Target, a DUF4440 domain-containing protein from Rhizobium: MDVSQHELEEIRLLEQKLHLPEIRQSPAIVAELLAEGFVEFGSSGTVYDDRDELIAGLAAEKSEEAAPPIISRDYAFRPISPDAVLVTYRSIRQAGENGQERHTLRSSIWQRFDGRWQMIFHQGTLTTPQD

Starting design, a 94-residue minibinder: GLRRLSGAEASAEVRRLIPRLLRVATNKYPFNRFVDNVKDFFAIQGNEEGRELAGEVKERYPDSPAEFARALFELVPADVLARVFRAALAATGN

Predicted structure:
């Protein structure tokens, strides 16, 4: 009932791939990574429960400035079943020109469908920087 | 922070940012995500009144980014709003 270490590293890379602007703006790639029934709870409490609407929305986003890179760290992987993994981590993004940071605790559930890993759930929780 | 803007400079910056917001918030989903980021950045700045106001304005204009921006521009000091909108646009565009 084990997810291999190779598969856990694959899942980490897929999670980080979804942080990349060029990936988020590619509907075909995002559709490969998000399961049909994907649900996200946003850090402000909004529920995003329409995958196709999310994909279209990400493709409609246009970056006119270089965004600061997202930093992600403190990854933990908890296999729930042979075909499902809970991933948790902290993301850090600079919040403007003053160096203020946005810290978000994140959880994702990845599930294997026909040999492919897809995200079925994501939640962000706004938090304070670590003291 | 960075150099403080005068009232006129801050108002001009907000007016520059609104067209960028309208290009990002082209339909329901990107608009919702932009508003979520605005609320987060108000909270990060310790501005609970601004966070609540953004929520109230969103409820009043749930499908109109233009009316959302206009209402906040009338209700929030321009330098505060410019800072929040700039941060939210940077977060939404990625």
């Amino acid at each position: 009932m084990d997810v291999s270490q190779h598969e856990l590293e694959e899942i980490r890379l897929l999670e980080q791939k979804l942080h990349l602007p060029e990936i988020r703006q590619s509907p075909a790639i995002v559709a490969e990574l998000l399961a049909e029934g994907f649900v996200e709870f946003g850090s402000s409490g909004t529920v995003y429960d329409d995958r196709d609407e999310l994909i279209a929305g990400l493709a409609a986003e246009k970056s006119e400035e270089a965004a600061p890179p997202i930093i992600s760290r403190d990854y933990a992987f908890r296999p729930i079943s042979p075909d499902a993994v809970l991933v948790t981590y902290r993301s850090i993004r600079q919040a403007g020109e003053n160096g203020q940071e946005r810290h978000t605790l994140r959880s994702s559930i990845w599930q294997r469908f026909d040999g492919r890993w897809q995200m079925i759930f994501h939640q962000g929780t706004l938090t304070t920087p670590q003291d | 922070g960075l150099r403080r803007l005068s009232g006129a400079e801050a108002s001009a910056e907000v007016r520059r940012l609104i067209p960028r917001l309208l290009r990002v918030a082209t339909n329901k989903y990107p608009f919702n995500r932009f508003v979520d980021n605005v609320k987060d950045f108000f909270a990060i700045q310790g501005n609970e009144e601004g966070r609540e106001l953004a929520g109230e304005v969103k409820e009043r204009y749930p499908d109109s980014p233009a009316e959302f921006a206009r209402a906040l521009f009338e209700l929030v000091p321009a330098d505060v709003l410019a800072r929040v909108f700039r941060a939210a646009l940077a977060a939404t565009g990625n």

The binder began with its second helix lying across a target helix (E53, L54, G57), a small loop (S43, S44) and several strands (Y48, A95, R102, L126). Below, residues belong to the binder unless labelled as the target's. All structures and outcomes were computed, not measured.

## Round 1: positions 40, 43, 90

D40G+A43I+A90V left a far weaker predicted binder, with no reliable pose. D40 had hydrogen-bonded to target S43 and S44 and formed a salt bridge with target R102. Glycine loses those side-chain bonds and destabilizes helices, making it the likeliest culprit.

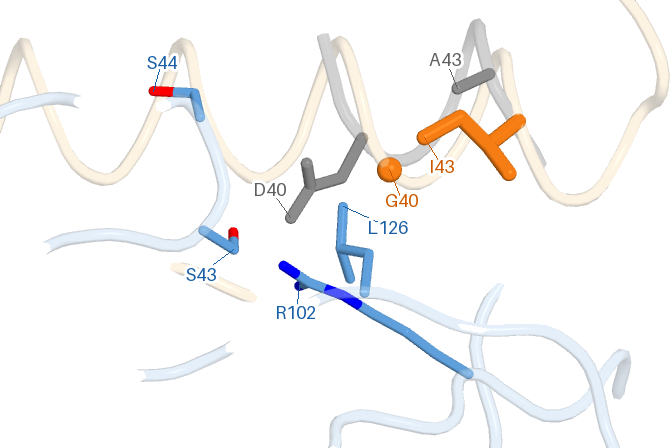
D40G and A43I near target S43, S44, R102 and L126, with old side chains gray, new ones orange and target residues blue. The close-ups each come from a single predicted structure, whose polar contacts are dashed; the text counts only contacts that most of the models share.

## Round 2: positions 27, 39, 41

N27T+K39E+F41P rendered the binder far less sticky in the model, and its placement uncertain. F41 had rested against target A95 and R102. Proline removed that ring and probably disrupted the main binding helix.

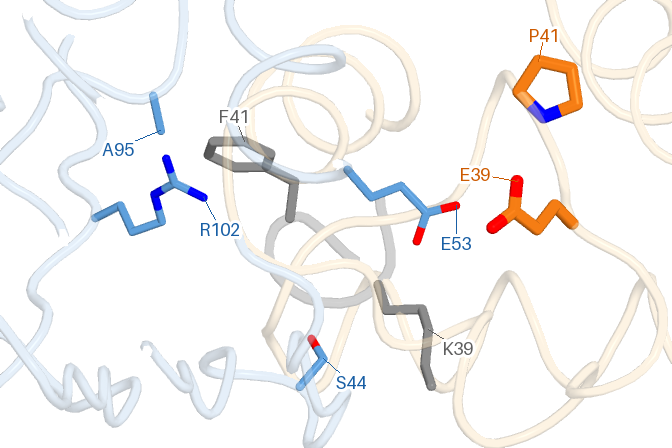
F41P and K39E overlaid on the earlier pose, near target S44, A95 and R102.

## Round 3: positions 24, 32, 40

With V24K+N32D+D40E, the complex was predicted to be far less stable, and no convincing pose emerged. Glutamate kept D40's charge, but its extra length may have spoiled the fit between target S43, S44 and R102. The other mutations could also have hurt.

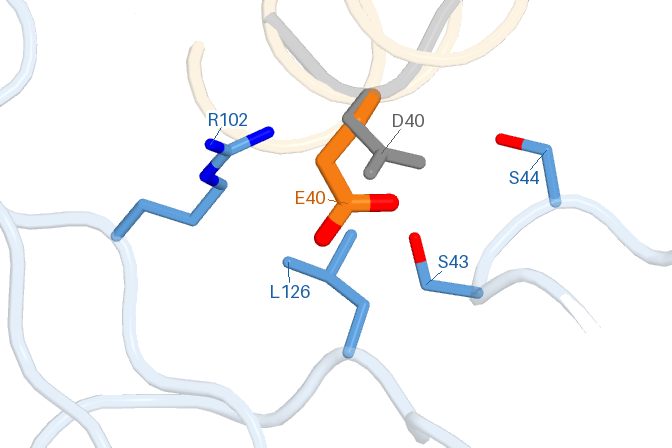
D40E overlaid on the earlier pose, near target S43, S44 and R102.

## Round 4: positions 2, 32, 90

By the model's reckoning, L2E+N32D+A90W bound more weakly than the baseline. N32 had leaned on target Y48, where a charge might be costly to bury, while L2 had grazed target E97, which could repel glutamate. Without a dependable pose, both explanations remained guesses.

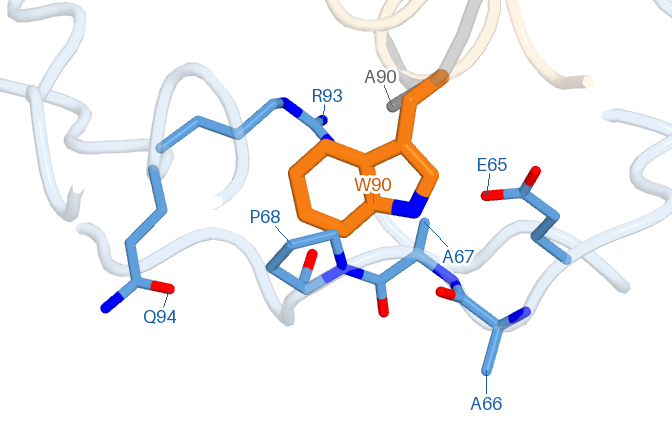
A90W overlaid on the earlier pose, near target A67, P68 and R93.

## Round 5: positions 29, 39, 94

Set against the baseline, Y29M+K39H+N94G showed inferior predicted binding and no settled pose. Y29 had nestled against target Y48, E53, L54 and G57, and N94 had touched target R24 and A67. Either site could have suffered.

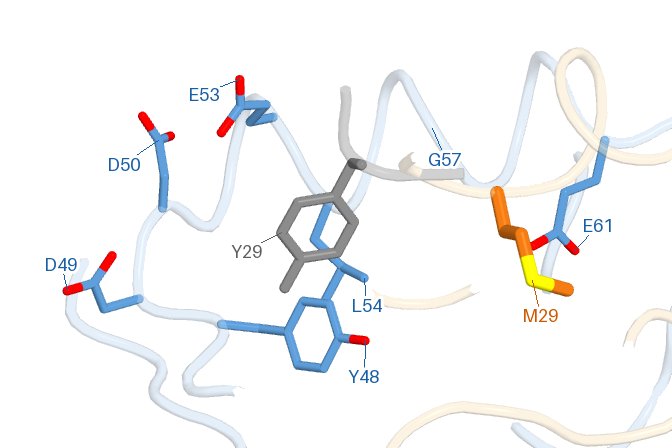
Y29M overlaid on the earlier pose, near target Y48, E53 and L54.

## Round 6: positions 29, 39, 41

Y29R+K39T+F41Y left a roughly equal predicted binder, so the baseline stayed. R29 gave up packing against target L54 and G57 but formed a salt bridge with target E53, perhaps an even trade. Y41 preserved the ring's contacts with target A95 and R102.

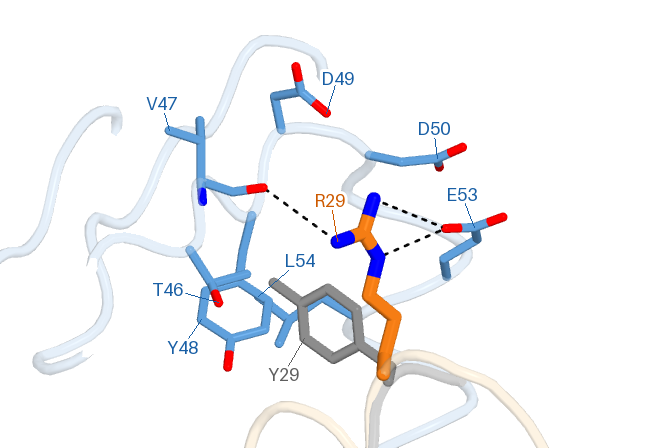
Y29R near target Y48, E53 and L54.

## Round 7: positions 30, 36

P30L+D36E rendered the binder far stickier in the model and became the baseline. L30 extended proline's contact with target G57 to A60 and E61. E36 traded hydrogen bonds with target S44, T46 and Y48 for one to the target's S43 backbone, and lay along target G42 through S44. Longer reach plausibly helped at either position.

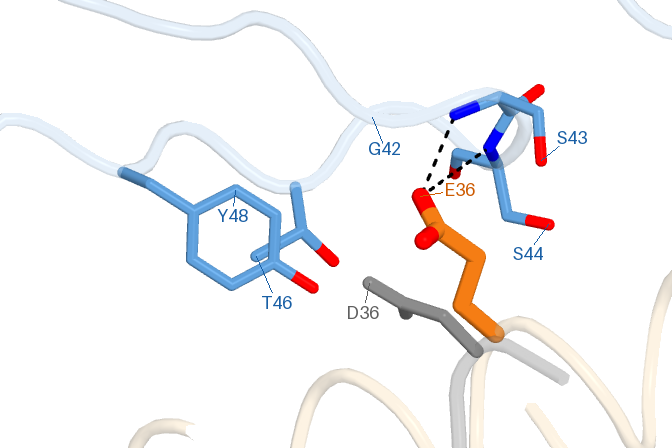
D36E near target G42, S43, S44, T46 and Y48.

## Round 8: positions 27, 29, 40

Once the binder acquired N27Y+Y29Q+D40W, the modelled complex was far less stable and lacked a clear pose. Tryptophan could not replace D40's salt bridge to target R102, and glutamine offered less hydrophobic surface to target L54 and L58 than Y29 had. Both losses may have mattered.

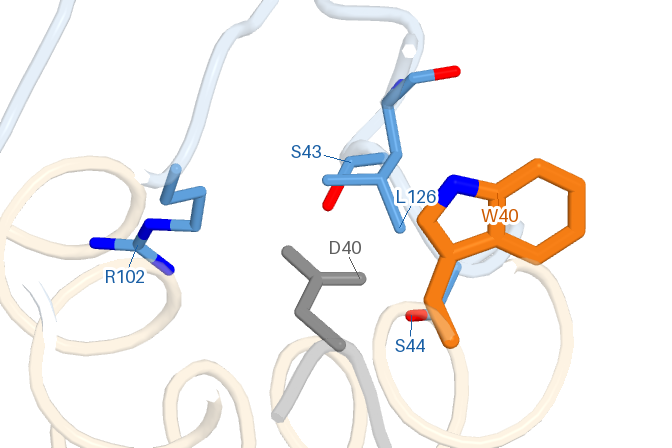
D40W overlaid on the earlier pose, near target S43, S44, R102 and L126.

## Round 9: positions 43, 74, 91

The model judged A43V+E74R+A91L a stronger binder, and all three mutations were kept. Both alanines had hardly reached the target. Now V43 pressed against target L126, and L91 against target P68, R93 and A95, suggesting that hydrophobic bulk filled spare room. Position 74 made no lasting contact either way.

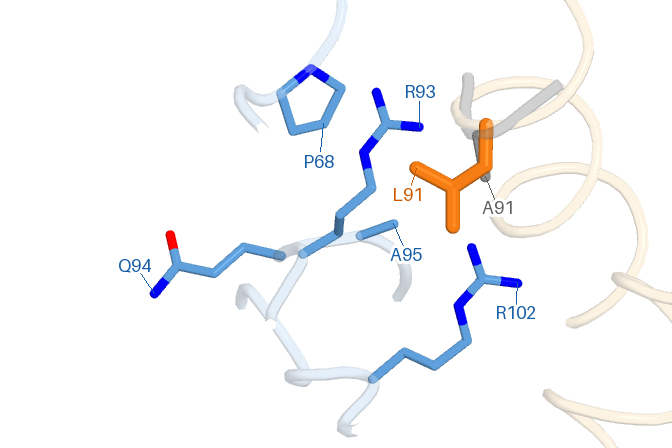
A91L near target P68, R93 and A95.

## Round 10: positions 43, 74, 92

Compared with the baseline, V43A+R74E+T92S had poorer predicted binding. Alanine surrendered the packing against target L126, and L91 slipped off target A95. Position 92 only skimmed target E61 before and after, so losing valine seemed the simplest explanation, though it was not tested alone.

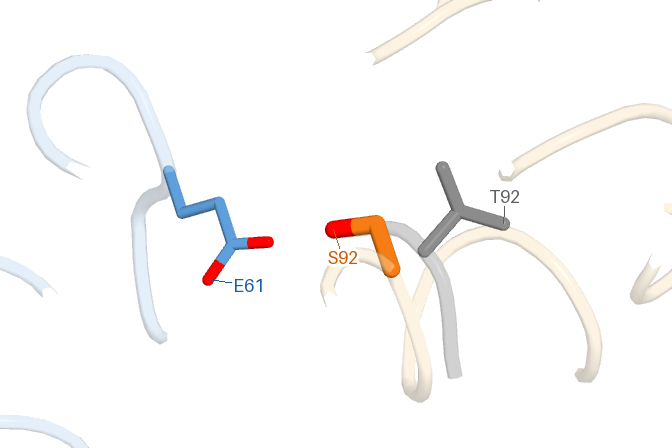
T92S near target E61.

## Round 11: positions 2, 24, 90

L2R+V24F+A90R produced a stronger predicted binder, which became the baseline. Where alanine had only brushed target P68 and A95, R90 lay against both and hydrogen-bonded to the latter's backbone, a good use of arginine's long stem and polar tip. R2 and F24 made only glancing contact, while R23 switched its salt bridge from target E64 to E61.

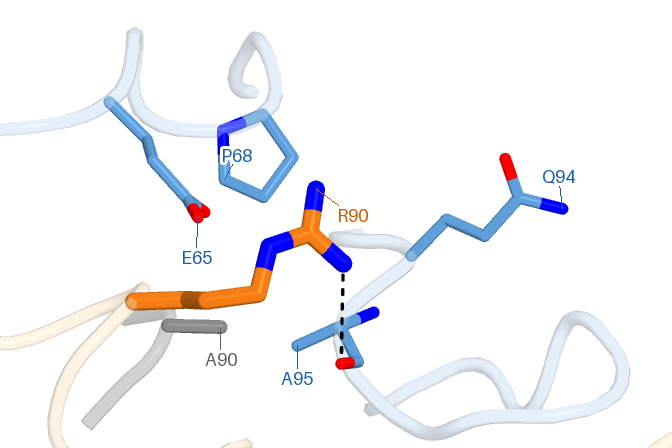
A90R near target P68 and A95.

## Round 12: positions 2, 36

R2L+E36D made the binder less sticky in the model. The shorter aspartate hydrogen-bonded to target T46 and Y48 but lost glutamate's bonds to the target backbone at S43 and S44. With position 2 hardly engaged, this suggested that reach mattered at position 36.

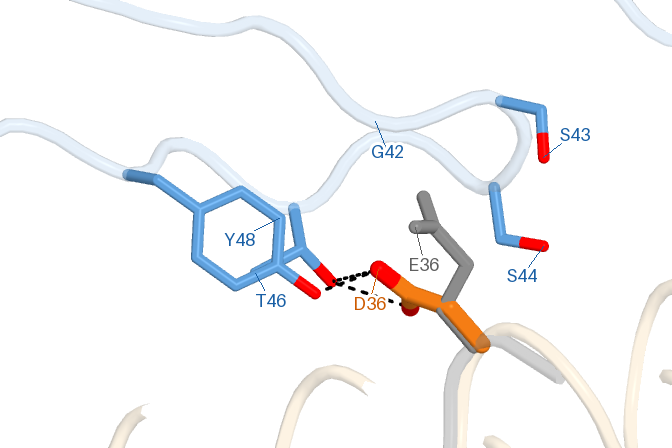
E36D near target S43, S44, T46 and Y48.

## Round 13: positions 30, 45, 90

With L30Q+Q45L+R90A, the computed complex was less stable. Q30 still met target G57, even adding a hydrogen bond, and position 45 stayed peripheral. The likelier cost was losing R90's hold on target P68 and A95.

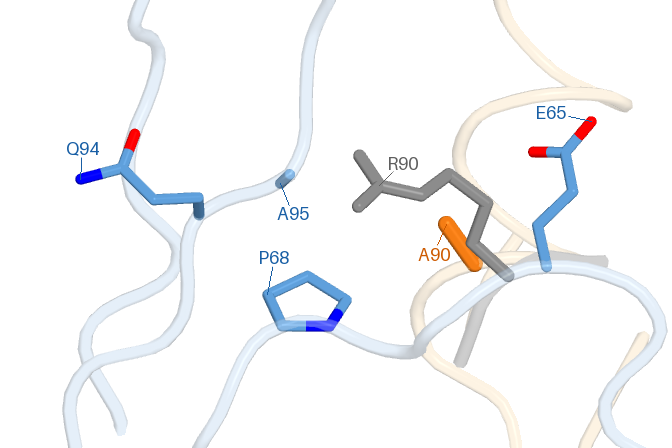
R90A near target P68 and A95.

## Round 14: positions 2, 23, 36

By the model's estimate, R2Q+R23K+E36Y bound far more weakly than the baseline, and in a different pose. Y36 left the target's serine loop for target R102 and L126, perhaps because its ring could not fit where glutamate had. K23 lost arginine's salt bridge to target E61.

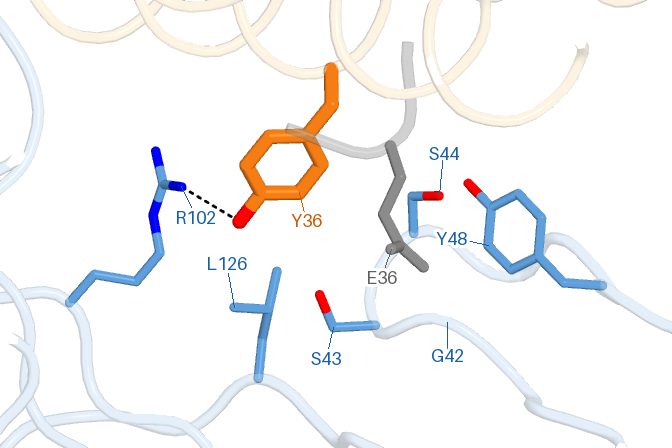
E36Y with target S43, S44, R102 and L126.

## Round 15: positions 20, 29, 30

Against the baseline, R20A+Y29R+L30S showed far inferior predicted binding, with no trustworthy pose. R20 had lacked a steady partner, whereas Y29 and L30 had packed against the target helix. Y29R was tolerated in round 6, so the accompanying mutations or the changed baseline probably mattered.

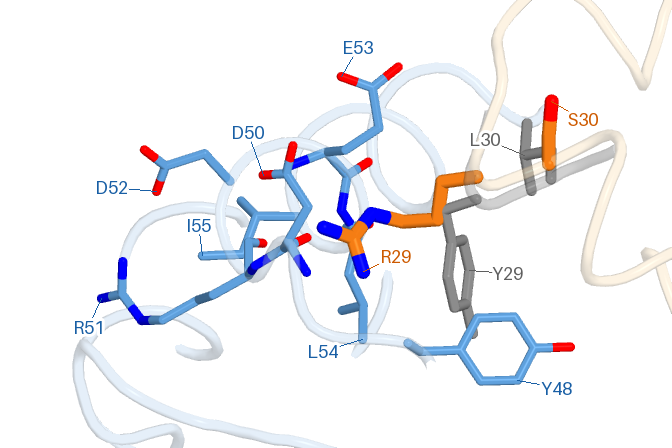
Y29R and L30S overlaid on the earlier pose, near target Y48, E53 and L54.

## Round 16: positions 32, 41

N32T+F41L left a weaker predicted binder. T32 touched target T46 and Y48 but lost a backbone hydrogen bond with the latter. L41 kept target A95 but no longer reached target G96, hinting that a flat ring covered this strand better.

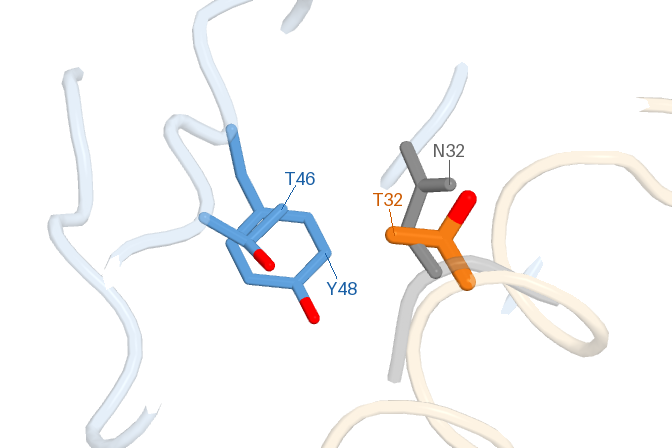
N32T near target T46 and Y48.

## Round 17: positions 24, 27, 90

F24K+N27R+R90Y rendered the binder about as sticky as before in the model, and was not kept. R27 replaced hydrogen bonds to target E53 with a salt bridge. Y90 lost the bond to target A95 but spread onto target Q94 and G96, while R23 lost target E61. Gains and losses may have cancelled.

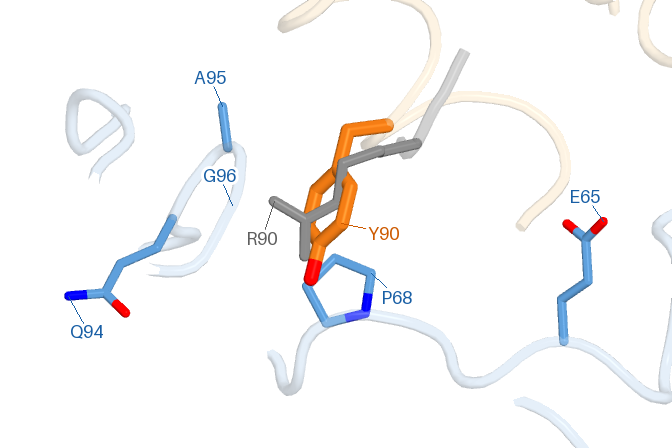
R90Y near target P68, Q94, A95 and G96.

## Round 18: positions 36, 91, 94

Given E36H+L91Q+N94V, the complex was expected to be far less stable, and its pose was unresolved. Histidine probably could not reproduce E36's bonds to the serine loop, and glutamine put a polar group where L91 had covered target P68, R93 and A95. N94's contacts with target Q25 and R93 were also at risk.

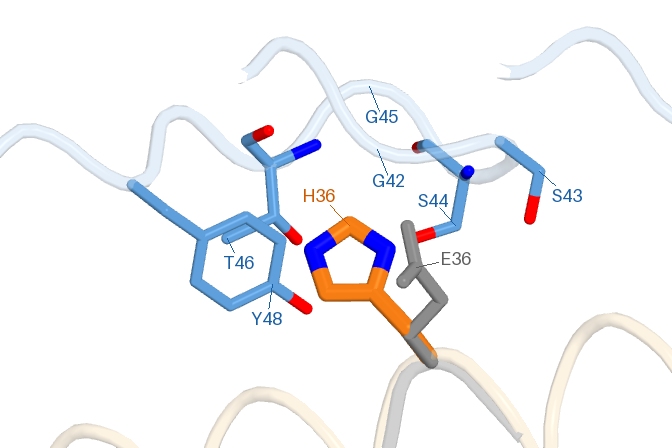
E36H overlaid on the earlier pose, near target S43, S44 and Y48.

## What this target wants

The best design came from round 11, with far better predicted binding than the start. It carried L2R+V24F+P30L+D36E+A43V+E74R+A90R+A91L.

Final sequence: GRRRLSGAEASAEVRRLIPRLLRFATNKYLFNRFVENVKDFFVIQGNEEGRELAGEVKERYPDSPAEFARALFRLVPADVLARVFRAALRLTGN

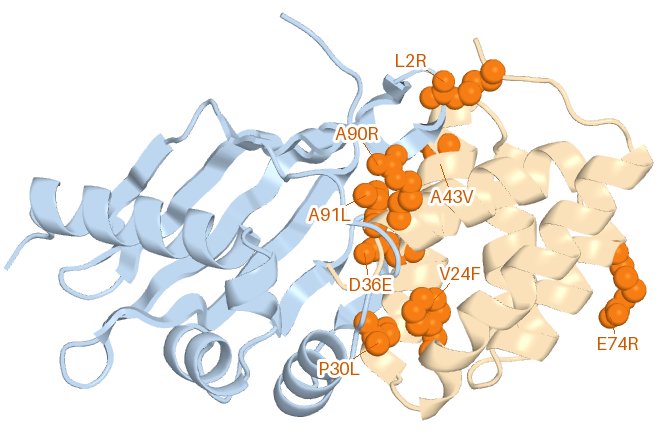
The final complex, with the target pale blue, the binder pale orange and mutated side chains as orange spheres.

The predictions favored two acids at the center of helix 2: glutamate at 36 to reach the backbone of target S43 and S44, and aspartate at 40 to link target S43 and R102. Nearby, N32 met target Y48, while R33 and N37, never varied, bonded to target E40 and R102 respectively.

Around that polar core, they favored packing: tyrosine at 29 and leucine at 30 against the target helix, an aromatic ring at 41, and valine at 43 beside I44 on target L126. On helix 5, leucine at 91 and a large residue at 90, arginine or tyrosine, covered target P68 and A95.

Because mutations came in groups, these preferences remained inferences. The predictions argued against replacing D40, putting a shorter or ring-shaped residue at 36, shrinking the packing side chains, and placing glycine or proline in the middle of the binding helix.